Changing a nanobody at its interface with a DUF4189 protein

The binder covers a surface where a helix lies beside the exposed edge of a β-strand, on a DUF4189 domain-containing protein from Pseudomonadota. The surface offers free backbone groups, aromatic and aliphatic patches, and scattered charges. The binder is a 126-residue nanobody, numbered sequentially along its chain rather than by an antibody scheme. All structures here, and all judgments of whether a change helps, harms or preserves binding, are computed rather than measured.

Target sequence: MFRFLFLFYIFISISYGSDQKGNTFIQQLLEWNIDYKKLDKFKSGAGCMPKNKSKYEALGLSYNLADINYAKKIALQGCEQMKKKNKILNECNCEIIFINNHFVTKE

Starting binder: QVQLVESGGGLVQAGDSLRLSCAASGRTSSIYEIAWFRQAPGKEREFVAAINWSSGSTYYADSVRGRFTISKDNAKNTVNLRMNSLKSEDTAIYYCAALGPLRESSKIFVAGFQYWGQGTQVTVSS

Here is the predicted structure of the unmutated complex.
């Protein structure tokens, strides 16, 4: 009984922590049947979230690359490509969200 | 499907030049970028250079910048890596890989390397 409640409480706490942008990224990918955490490294994710939105409006994802700096480059390029496609060039900036499984805190 | 075949490896002396080629065949319109990677014995595989398939934009690892040049021959669907001023540290198996979009939806671009060549050996004697 307590073990189920404890595990459930930990899961909820992770969802509401300081990495809300990270959780949004993971959940948006799941909506497209992409489980980011299971993707092979080296990998990175980048996204662009306008101030008036609660979700990313452009996303780039790279995985299974042999170099983390190249993975970051491809993720940012993908995000910028989607910004152009969605015509939101001035609504937000693409920023790295994940480096492998590490959420990146932006100042 | 995309198939990649590397050629041009060999044994050379330090200071020499060598030209590697990566021939792409199959569904080449699905290629986003071609990249060269290398792996020396006992080391991690490392990025060398990449070229965007449509734009021709290039990107280099710091260790090869100024010595290596990546280029694309559109007529032959080949990507070349010209390696100048070779050093013993450049000794490795060189792989080309094709980065293709795995999924593109209204908001997301997903890319990963799905196709790899078998590699070509470059050995630089001092």
């Amino acid at each position: 009984m307590f073990r189920f409640l404890f595990l459930f409480y930990i899961f909820i706490s992770i969802s509401y922590g300081s990495d809300q942008k990270g959780n949004t990224f993971i959940q948006q990918l799941l909506e497209w049947n992409i489980d980011y955490k299971k993707l092979d490294k080296f990998k990175s994710g980048a996204g662009c979230m306008p101030k008036n939105k609660s979700k990313y409006e452009a996303l780039g994802l790279s995985y299974n690359l042999a170099d983390i700096n190249y993975a970051k480059k491809i993720a940012l390029q993908g995000c910028e490509q989607m910004k152009k496609k969605n015509k939101i060039l001035n609504e937000c900036n693409c920023e790295i969200i994940f480096i492998n499984n590490h959420f990146v805190t932006k100042e | 499907q995309v198939q990649l075949v590397e050629s041009g490896g060999g044994l050379v002396q330090a200071g020499d030049s060598l030209r590697l080629s990566c021939a792409a065949s199959g569904r080449t319109s699905s290629i986003y970028e071609i990249a060269w990677f290398r792996q020396a014995p006992g080391k991690e595989r490392e990025f060398v250079a990449a070229i965007n398939w449509s734009s021709g934009s290039t990107y280099y690892a710091d260790s090869v910048r100024g010595r290596f040049t990546i280029s694309k021959d559109n007529a032959k669907n080949t990507v070349n890596l010209r390696m100048n001023s070779l050093k013993s540290e450049d000794t490795a198996i060189y792989y080309c890989a094709a980065l293709g979009p795995l999924r593109e939806s209204s908001k997301i671009f997903v890319a990963g390397f799905q196709y790899w060549g078998q590699g070509t050996q470059v050995t630089v004697s001092s």

In the starting model, CDR3 runs along the target's strand from Leu59 to Tyr63 and reaches its Trp32. CDR1, CDR2 and framework residues gather around the target's helical Tyr70. Each variant is built on the best design so far, called the parent, and is compared with it.

Variant 1 makes two CDR3 changes, S105T and F113P. Ser105 rests against target Trp32, while Phe113 touches target Leu65 and Tyr70 and hydrogen bonds through its backbone to Asn64. The variant is predicted to bind the target better, and it becomes the parent. Thr105 stays on Trp32, and Pro113 lies against Tyr63 and Asn64 without the hydrogen bond. Proline may stiffen the loop usefully, though neither change can be credited alone.

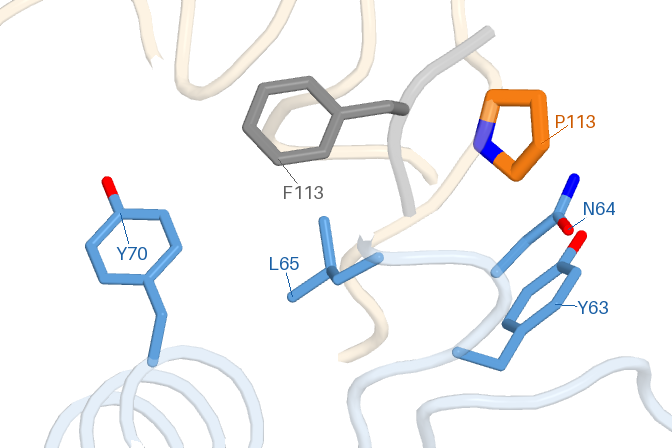
F113P with target Tyr63, Asn64, Leu65 and Tyr70; in the close-ups the old side chain is gray, the new one orange and the target's residues blue. In every panel, a dashed line is a polar contact in that particular model; the text goes by what most predictions agree on, which may be fewer bonds.

Variant 2 changes the binder by Y32I and V110D. Tyr32 in CDR1 touches target Tyr70 and Ile74, and Val110 in CDR3 touches target Leu61 and Tyr63. What follows for predicted binding is severe impairment. No reliable complex emerges. Placing a charge on a nonpolar patch is a plausible cost, but the lost aromatic ring could also matter.

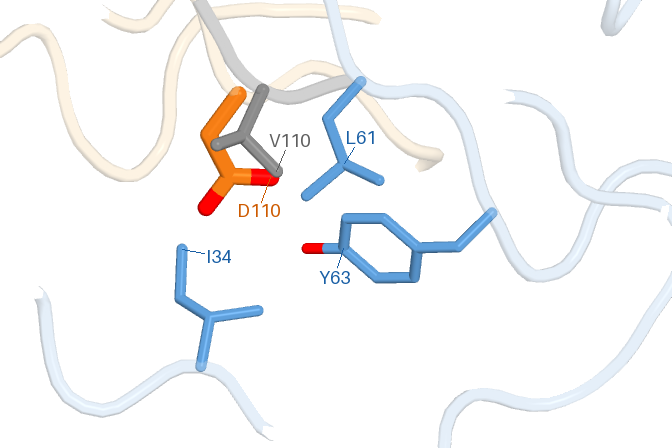
V110D with target Ile34, Leu61 and Tyr63.

Variant 3 carries A111L. Ala111 in CDR3 touches target Ser62 and pairs backbone to backbone with Leu61 and Tyr63. The computed verdict: probably a worse binder. Leucine reaches target Ile74 and keeps the Leu61 pairing, but loses the one with Tyr63. The extra bulk seems to pry the loop away from the strand.

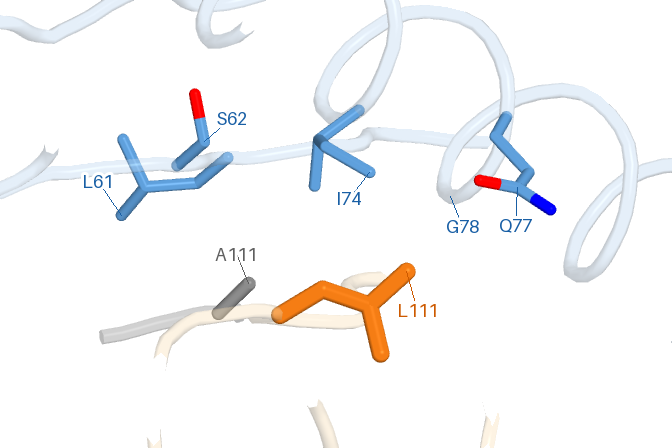
A111L with target Leu61, Ser62, Ile74, Gln77 and Gly78.

Variant 4 combines E33Y and Y59G. In this parent, Glu33 of CDR1 touches target Leu65 and Tyr70 and hydrogen bonds to the Ala66 backbone, while Tyr59 of CDR2 lies against target Ala66 and Asp67. Together the changes strongly disfavor binding in the prediction. The binder's placement becomes uncertain. Crowding at 33, a gap at 59, or both could be responsible.

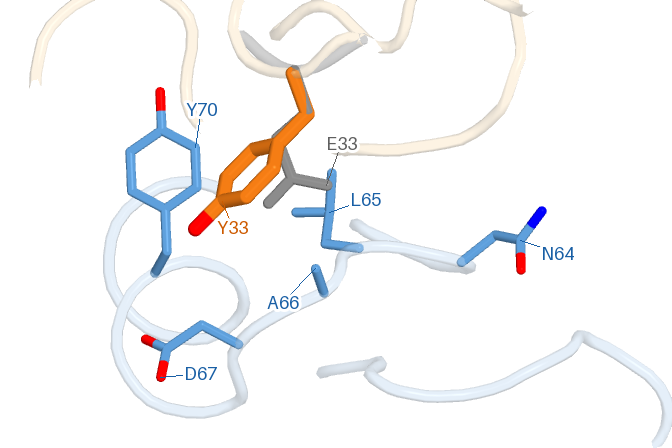
E33Y laid onto the parent's pose, with target Asn64, Leu65, Ala66, Asp67 and Tyr70.

Variant 5 carries Y32R and Y59R, replacing the tyrosine beside target Tyr70 and Ile74 and the one beside Ala66 and Asp67. In the model it looks like a far worse binder than the parent. There is no dependable structure to inspect. Arginine might in principle pair with Asp67, but added positive charge may be unwelcome near a helix that carries the target's Lys73.

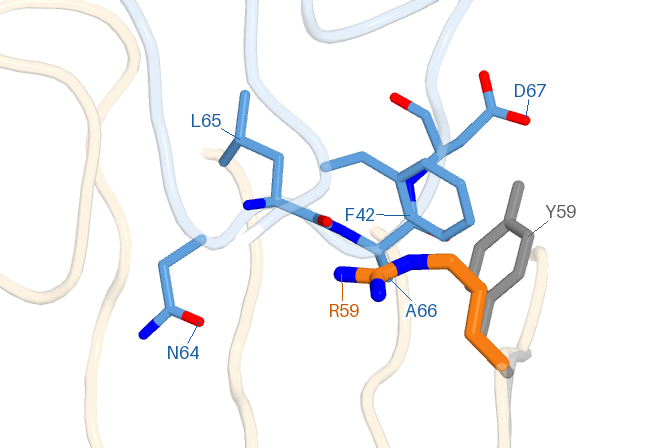
Y59R laid onto the parent's pose, with target Phe42, Asn64, Leu65, Ala66 and Asp67.

Variant 6 carries E33M and K107M. Glu33 lies by target Leu65, Ala66 and Tyr70. Lys107 in CDR3 forms a salt bridge with target Glu57 and pairs its backbone with Leu59. The variant is expected to bind the target much worse. The model cannot settle on a binding mode. Methionine offers length without charge, so it cannot make the salt bridge, though the loss at 33 may count too.

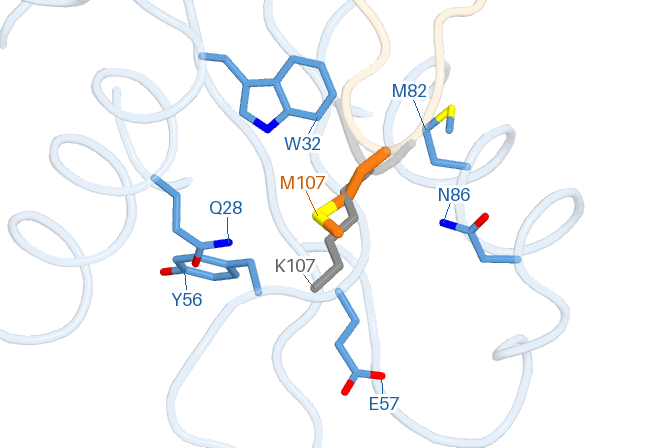
K107M with target Gln28, Trp32, Tyr56, Glu57, Met82 and Asn86.

Variant 7 changes the binder by K107G alone, at the lysine that meets target Glu57 and Leu59. The computed consequence is a large impairment of binding. Again the complex is poorly defined. Glycine removes the charge and loosens the backbone, which suggests that this lysine helps anchor the strand pairing.

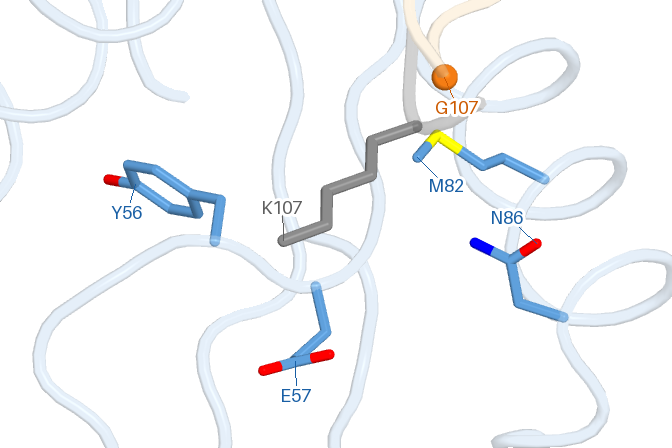
K107G with target Tyr56, Glu57, Met82 and Asn86.

Variant 8 combines K107R and F109Y. Lys107 bridges to target Glu57, and Phe109 in CDR3 pairs with the backbone of target Leu59 and Leu61 while its ring meets Gly78, Gln81 and Met82. The prediction reads: probably a worse binder. Both new residues keep all of those contacts, so the contacts do not explain the drop. Either larger side chain may fit less comfortably.

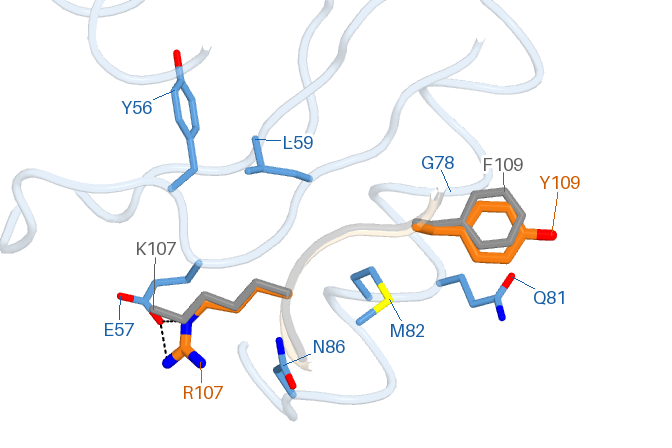
F109Y and K107R with target Tyr56, Glu57, Leu59, Gly78, Gln81, Met82 and Asn86.

Variant 9 carries E33F and A111M. Glu33 hydrogen bonds to the target's Ala66 backbone, and Ala111 sits on the target strand at Leu61, Ser62 and Tyr63. These changes are predicted to disfavor binding heavily. No trustworthy arrangement is found. The result agrees with limited room at 111, as leucine suggested, but phenylalanine also gives up the hydrogen bond at 33.

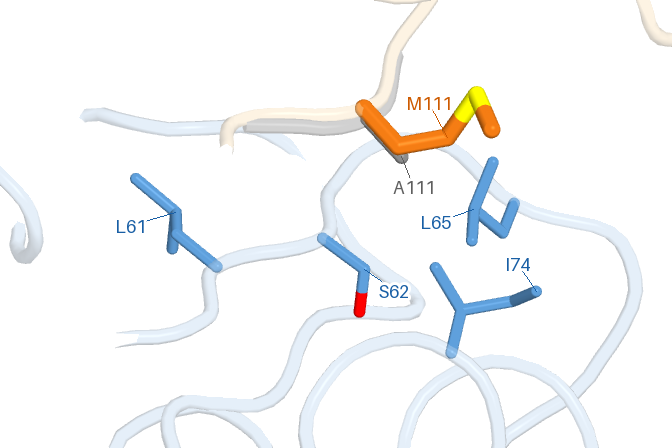
A111M with target Leu61, Ser62, Leu65 and Ile74.

Variant 10 carries Y32N and T105F. Tyr32 touches target Tyr70 and Ile74, and Thr105 touches target Trp32. By computation it looks like a much weaker binder than the parent. Its docking is unresolved. Asparagine offers little nonpolar surface, and a rigid phenyl ring may sit poorly against Trp32, but the effects cannot be separated.

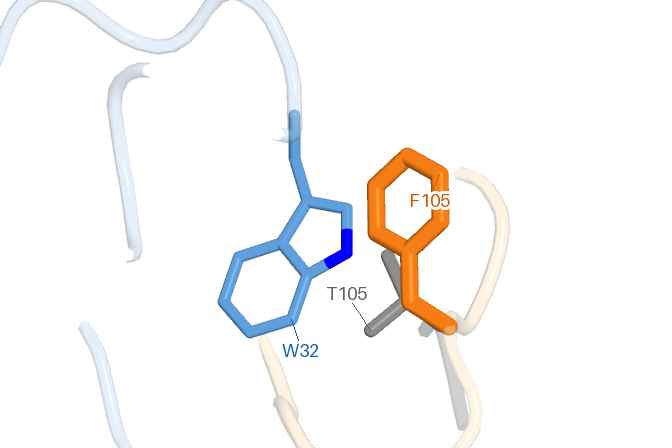
T105F with target Trp32.

Variant 11 carries only T105M, at the threonine resting on target Trp32. It is predicted to bind the target better, and it becomes the parent. Met105 keeps that contact, and its flexible, sulfur-containing chain may mold well to the indole ring. The wider interface also shifts: binder Ala35 and Phe37 gain target Tyr70, and Phe37 gains Asp67, while binder Tyr32 eases off Ile74 and Leu102 off Tyr63.

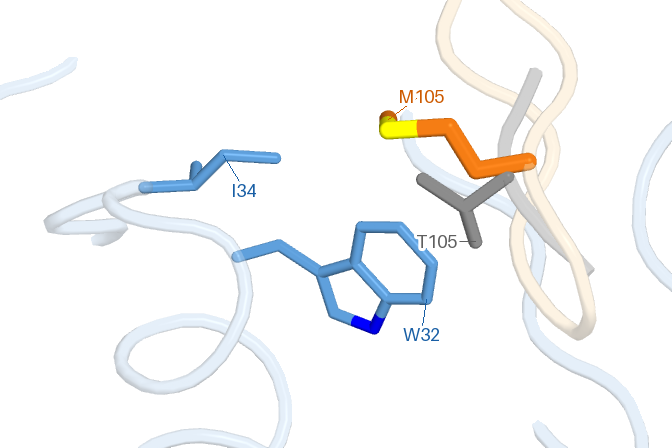
T105M with target Trp32 and Ile34.

Variant 12 changes the binder by V110I and Q114E. Val110 lies on target Leu61 and Tyr63. Gln114 in CDR3 touches target Leu65 and Tyr70, hydrogen bonds to the Ala66 backbone and pairs backbones with Asn64. What follows in the model is impaired binding. Ile110 adds a contact with target Ile34, but Glu114 loses the Asn64 pairing, a loss that may outweigh the gain.

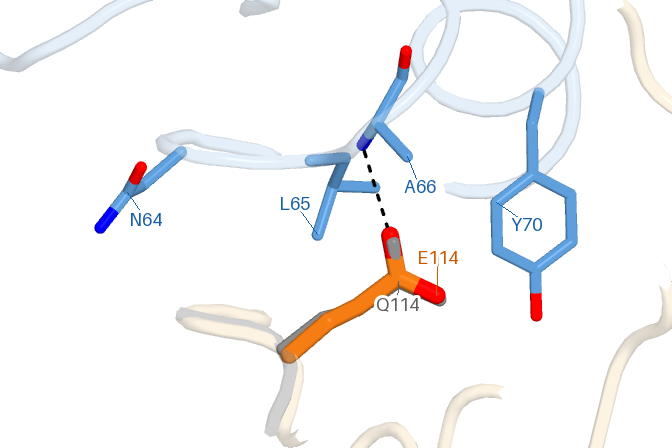
Q114E with target Asn64, Leu65, Ala66 and Tyr70.

Variant 13 combines E33D and V110I. In the current parent Glu33 hydrogen bonds to target Tyr70, and Val110 meets Leu61 and Tyr63. The computed verdict: probably a far worse binder. Ile110 keeps the valine's contacts. Asp33 touches Tyr70 without bonding to it, and binder Ala35 and Phe37 lose that ring as well. Aspartate may simply be too short.

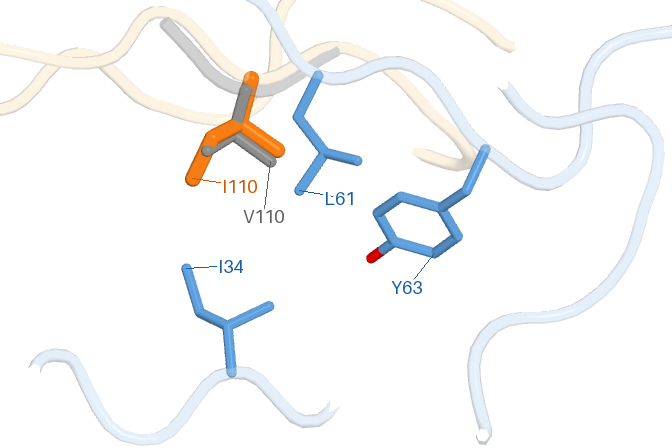
V110I, as modelled alongside E33D, with target Ile34, Leu61 and Tyr63.

Variant 14 carries V110I alone, over target Leu61 and Tyr63. The change has a roughly neutral influence on predicted binding, and the parent stays. Isoleucine additionally reaches target Ile34, and binder Tyr32 gains a hydrogen bond to Gln81, without evident benefit. This tolerance points to Q114E and E33D as the likely costs in the two preceding variants.

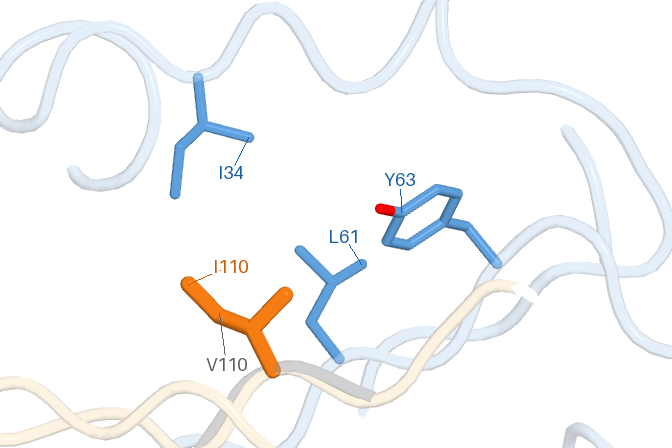
V110I with target Ile34, Leu61 and Tyr63.

Variant 15 carries Y59F and F109Y. Tyr59 now lies against target Lys73, and Phe109 sits between the target strand and Gly78, Gln81 and Met82. The variant looks, in the prediction, like a far worse binder than the parent. Phe59 moves to target Asn69 and Tyr70. Tyr109 keeps its contacts, but binder Gly112 and Pro113 lose their hold on Tyr63. Both variants with Tyr109 fare poorly, hinting at tight space, though neither isolates it.

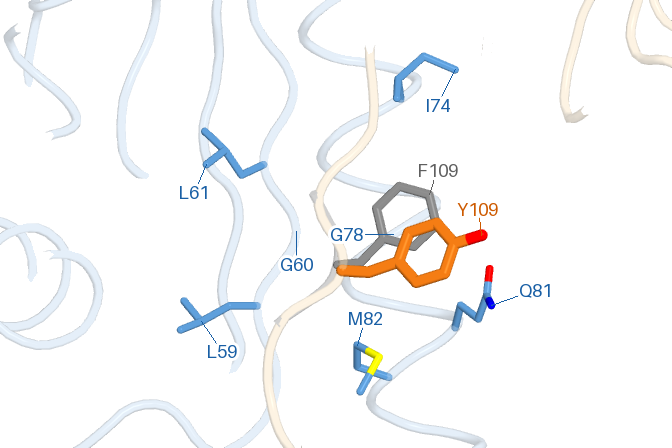
F109Y with target Leu59, Gly60, Leu61, Ile74, Gly78, Gln81 and Met82.

Variant 16 combines Y32R and R103Q. Tyr32 only grazes target Ile74, Gln77 and Gln81, and Arg103 in CDR3 just brushes target Ile34. The variant is expected to bind much worse. Arg32 skims Gln81, Gln103 has no consistent partner, and binder Ala35 loses Tyr70. Such light contacts hardly explain so large a drop, so one of the original residues may help shape the binder's own loops.

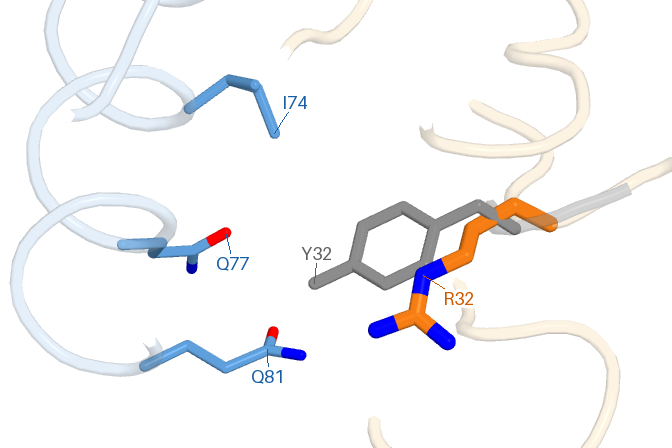
Y32R with target Ile74, Gln77 and Gln81.

Variant 17 changes the binder by Q114E alone, where glutamine meets target Asn64, Leu65, Ala66 and Tyr70. The predicted result is impaired binding. Glutamate keeps the other contacts but again loses the backbone pairing with Asn64. A negative charge probably suits this spot, near backbone carbonyls and the target's Asp67, less well than a neutral amide.

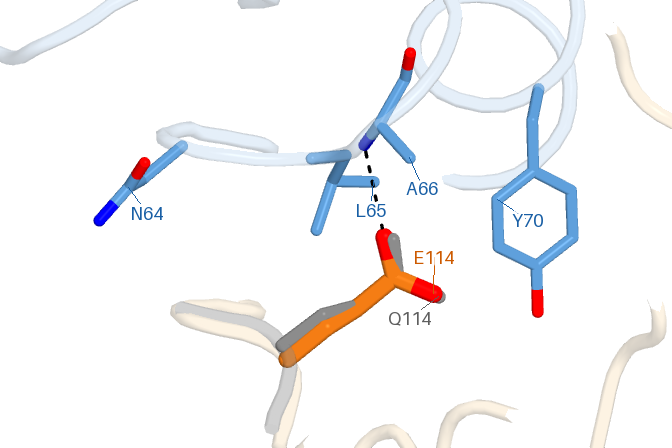
Q114E with target Asn64, Leu65, Ala66 and Tyr70.

Variant 18 carries S106N. Ser106 in CDR3 touches target Trp32 and hydrogen bonds through its backbone to Asn86. The model's assessment: probably a far worse binder. Asn106 makes only glancing contact with Trp32, Met82 and Asn86, and the hydrogen bond is gone. This turn of the loop seems to need a small residue to sit close.

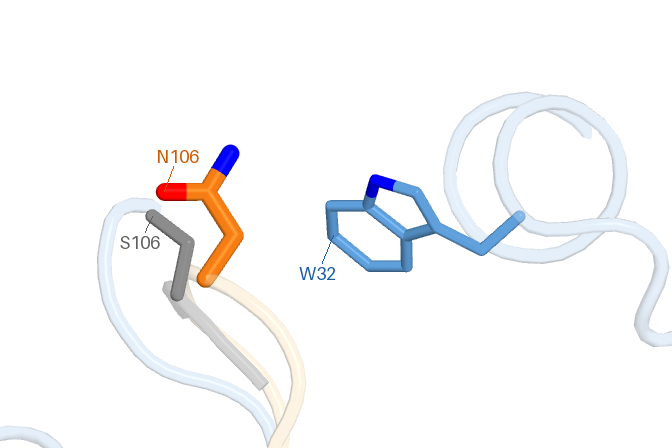
S106N with target Trp32.

Variant 19 combines Y59E and F109V. Tyr59 rests against target Lys73, and Phe109 pairs with target Leu59 and Leu61 while touching Gly78, Gln81 and Met82. The changes favor binding in the prediction, and the variant becomes the parent. Glu59 forms a salt bridge with Lys73, Val109 keeps the phenylalanine's partners, and binder Arg103 gains a hydrogen bond to Tyr63. Charge pairing and valine's preference for strands are both plausible contributors, and neither is tested alone.

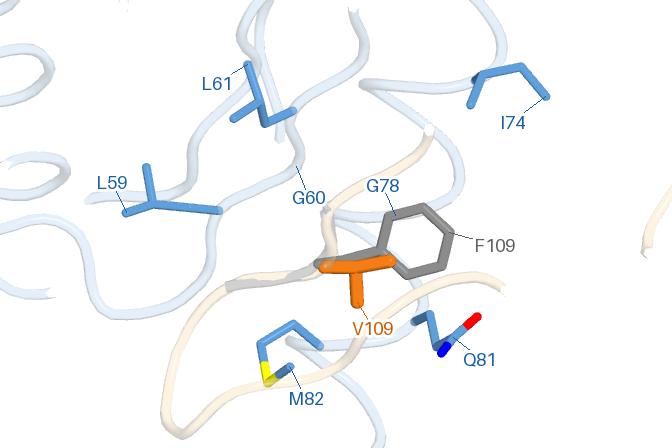
F109V with target Leu59, Gly60, Leu61, Ile74, Gly78, Gln81 and Met82.

Variant 19 is the best design overall. It differs from the start by Y59E, S105M, F109V and F113P, is predicted to bind far better, and has a confidently modelled interface.

Final binder: QVQLVESGGGLVQAGDSLRLSCAASGRTSSIYEIAWFRQAPGKEREFVAAINWSSGSTEYADSVRGRFTISKDNAKNTVNLRMNSLKSEDTAIYYCAALGPLREMSKIVVAGPQYWGQGTQVTVSS

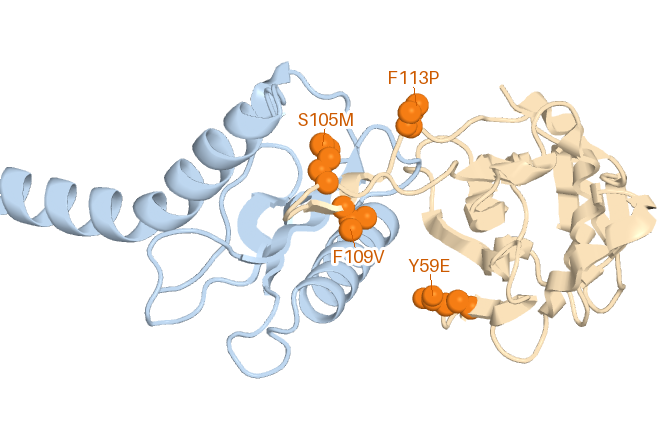
The whole final complex, with the target pale blue, the binder pale orange and the side chains that differ from the start as orange spheres.

Against this target, the predictions favor a CDR3 that extends the β-sheet, with binder positions 107, 109, 111 and 114 pairing backbone to backbone with target Leu59, Leu61, Tyr63 and Asn64. Along that stretch they favor lysine at 107 for target Glu57, valine or isoleucine at 110 over Leu61 and Tyr63, a small alanine at 111 and a neutral glutamine at 114. Valine at 109 and proline at 113 belong to the best design, though each arrived with another change. Around target Trp32, the models prefer methionine at 105 and serine at 106, beside the unchanged Ile108.

On the helix, the favored binder surrounds target Tyr70 with Ala35, Phe37, Phe47 and a full-length glutamate at 33. It meets target Lys73 with Glu59 and Lys85 with the untested Glu104. Tyrosine is the safer choice at 32, since every variant replacing it scores far worse in prediction, although always alongside a second change.

The predictions argue against added bulk at 106 and 111, shortening Glu33, stripping the side chain from 107 and placing an acid at 114. With less certainty, they also discourage tyrosine at 109 and a charge at 110. Extra nonpolar contact does not by itself improve predicted binding, and it is a poor trade when it costs a backbone hydrogen bond to the target's strand.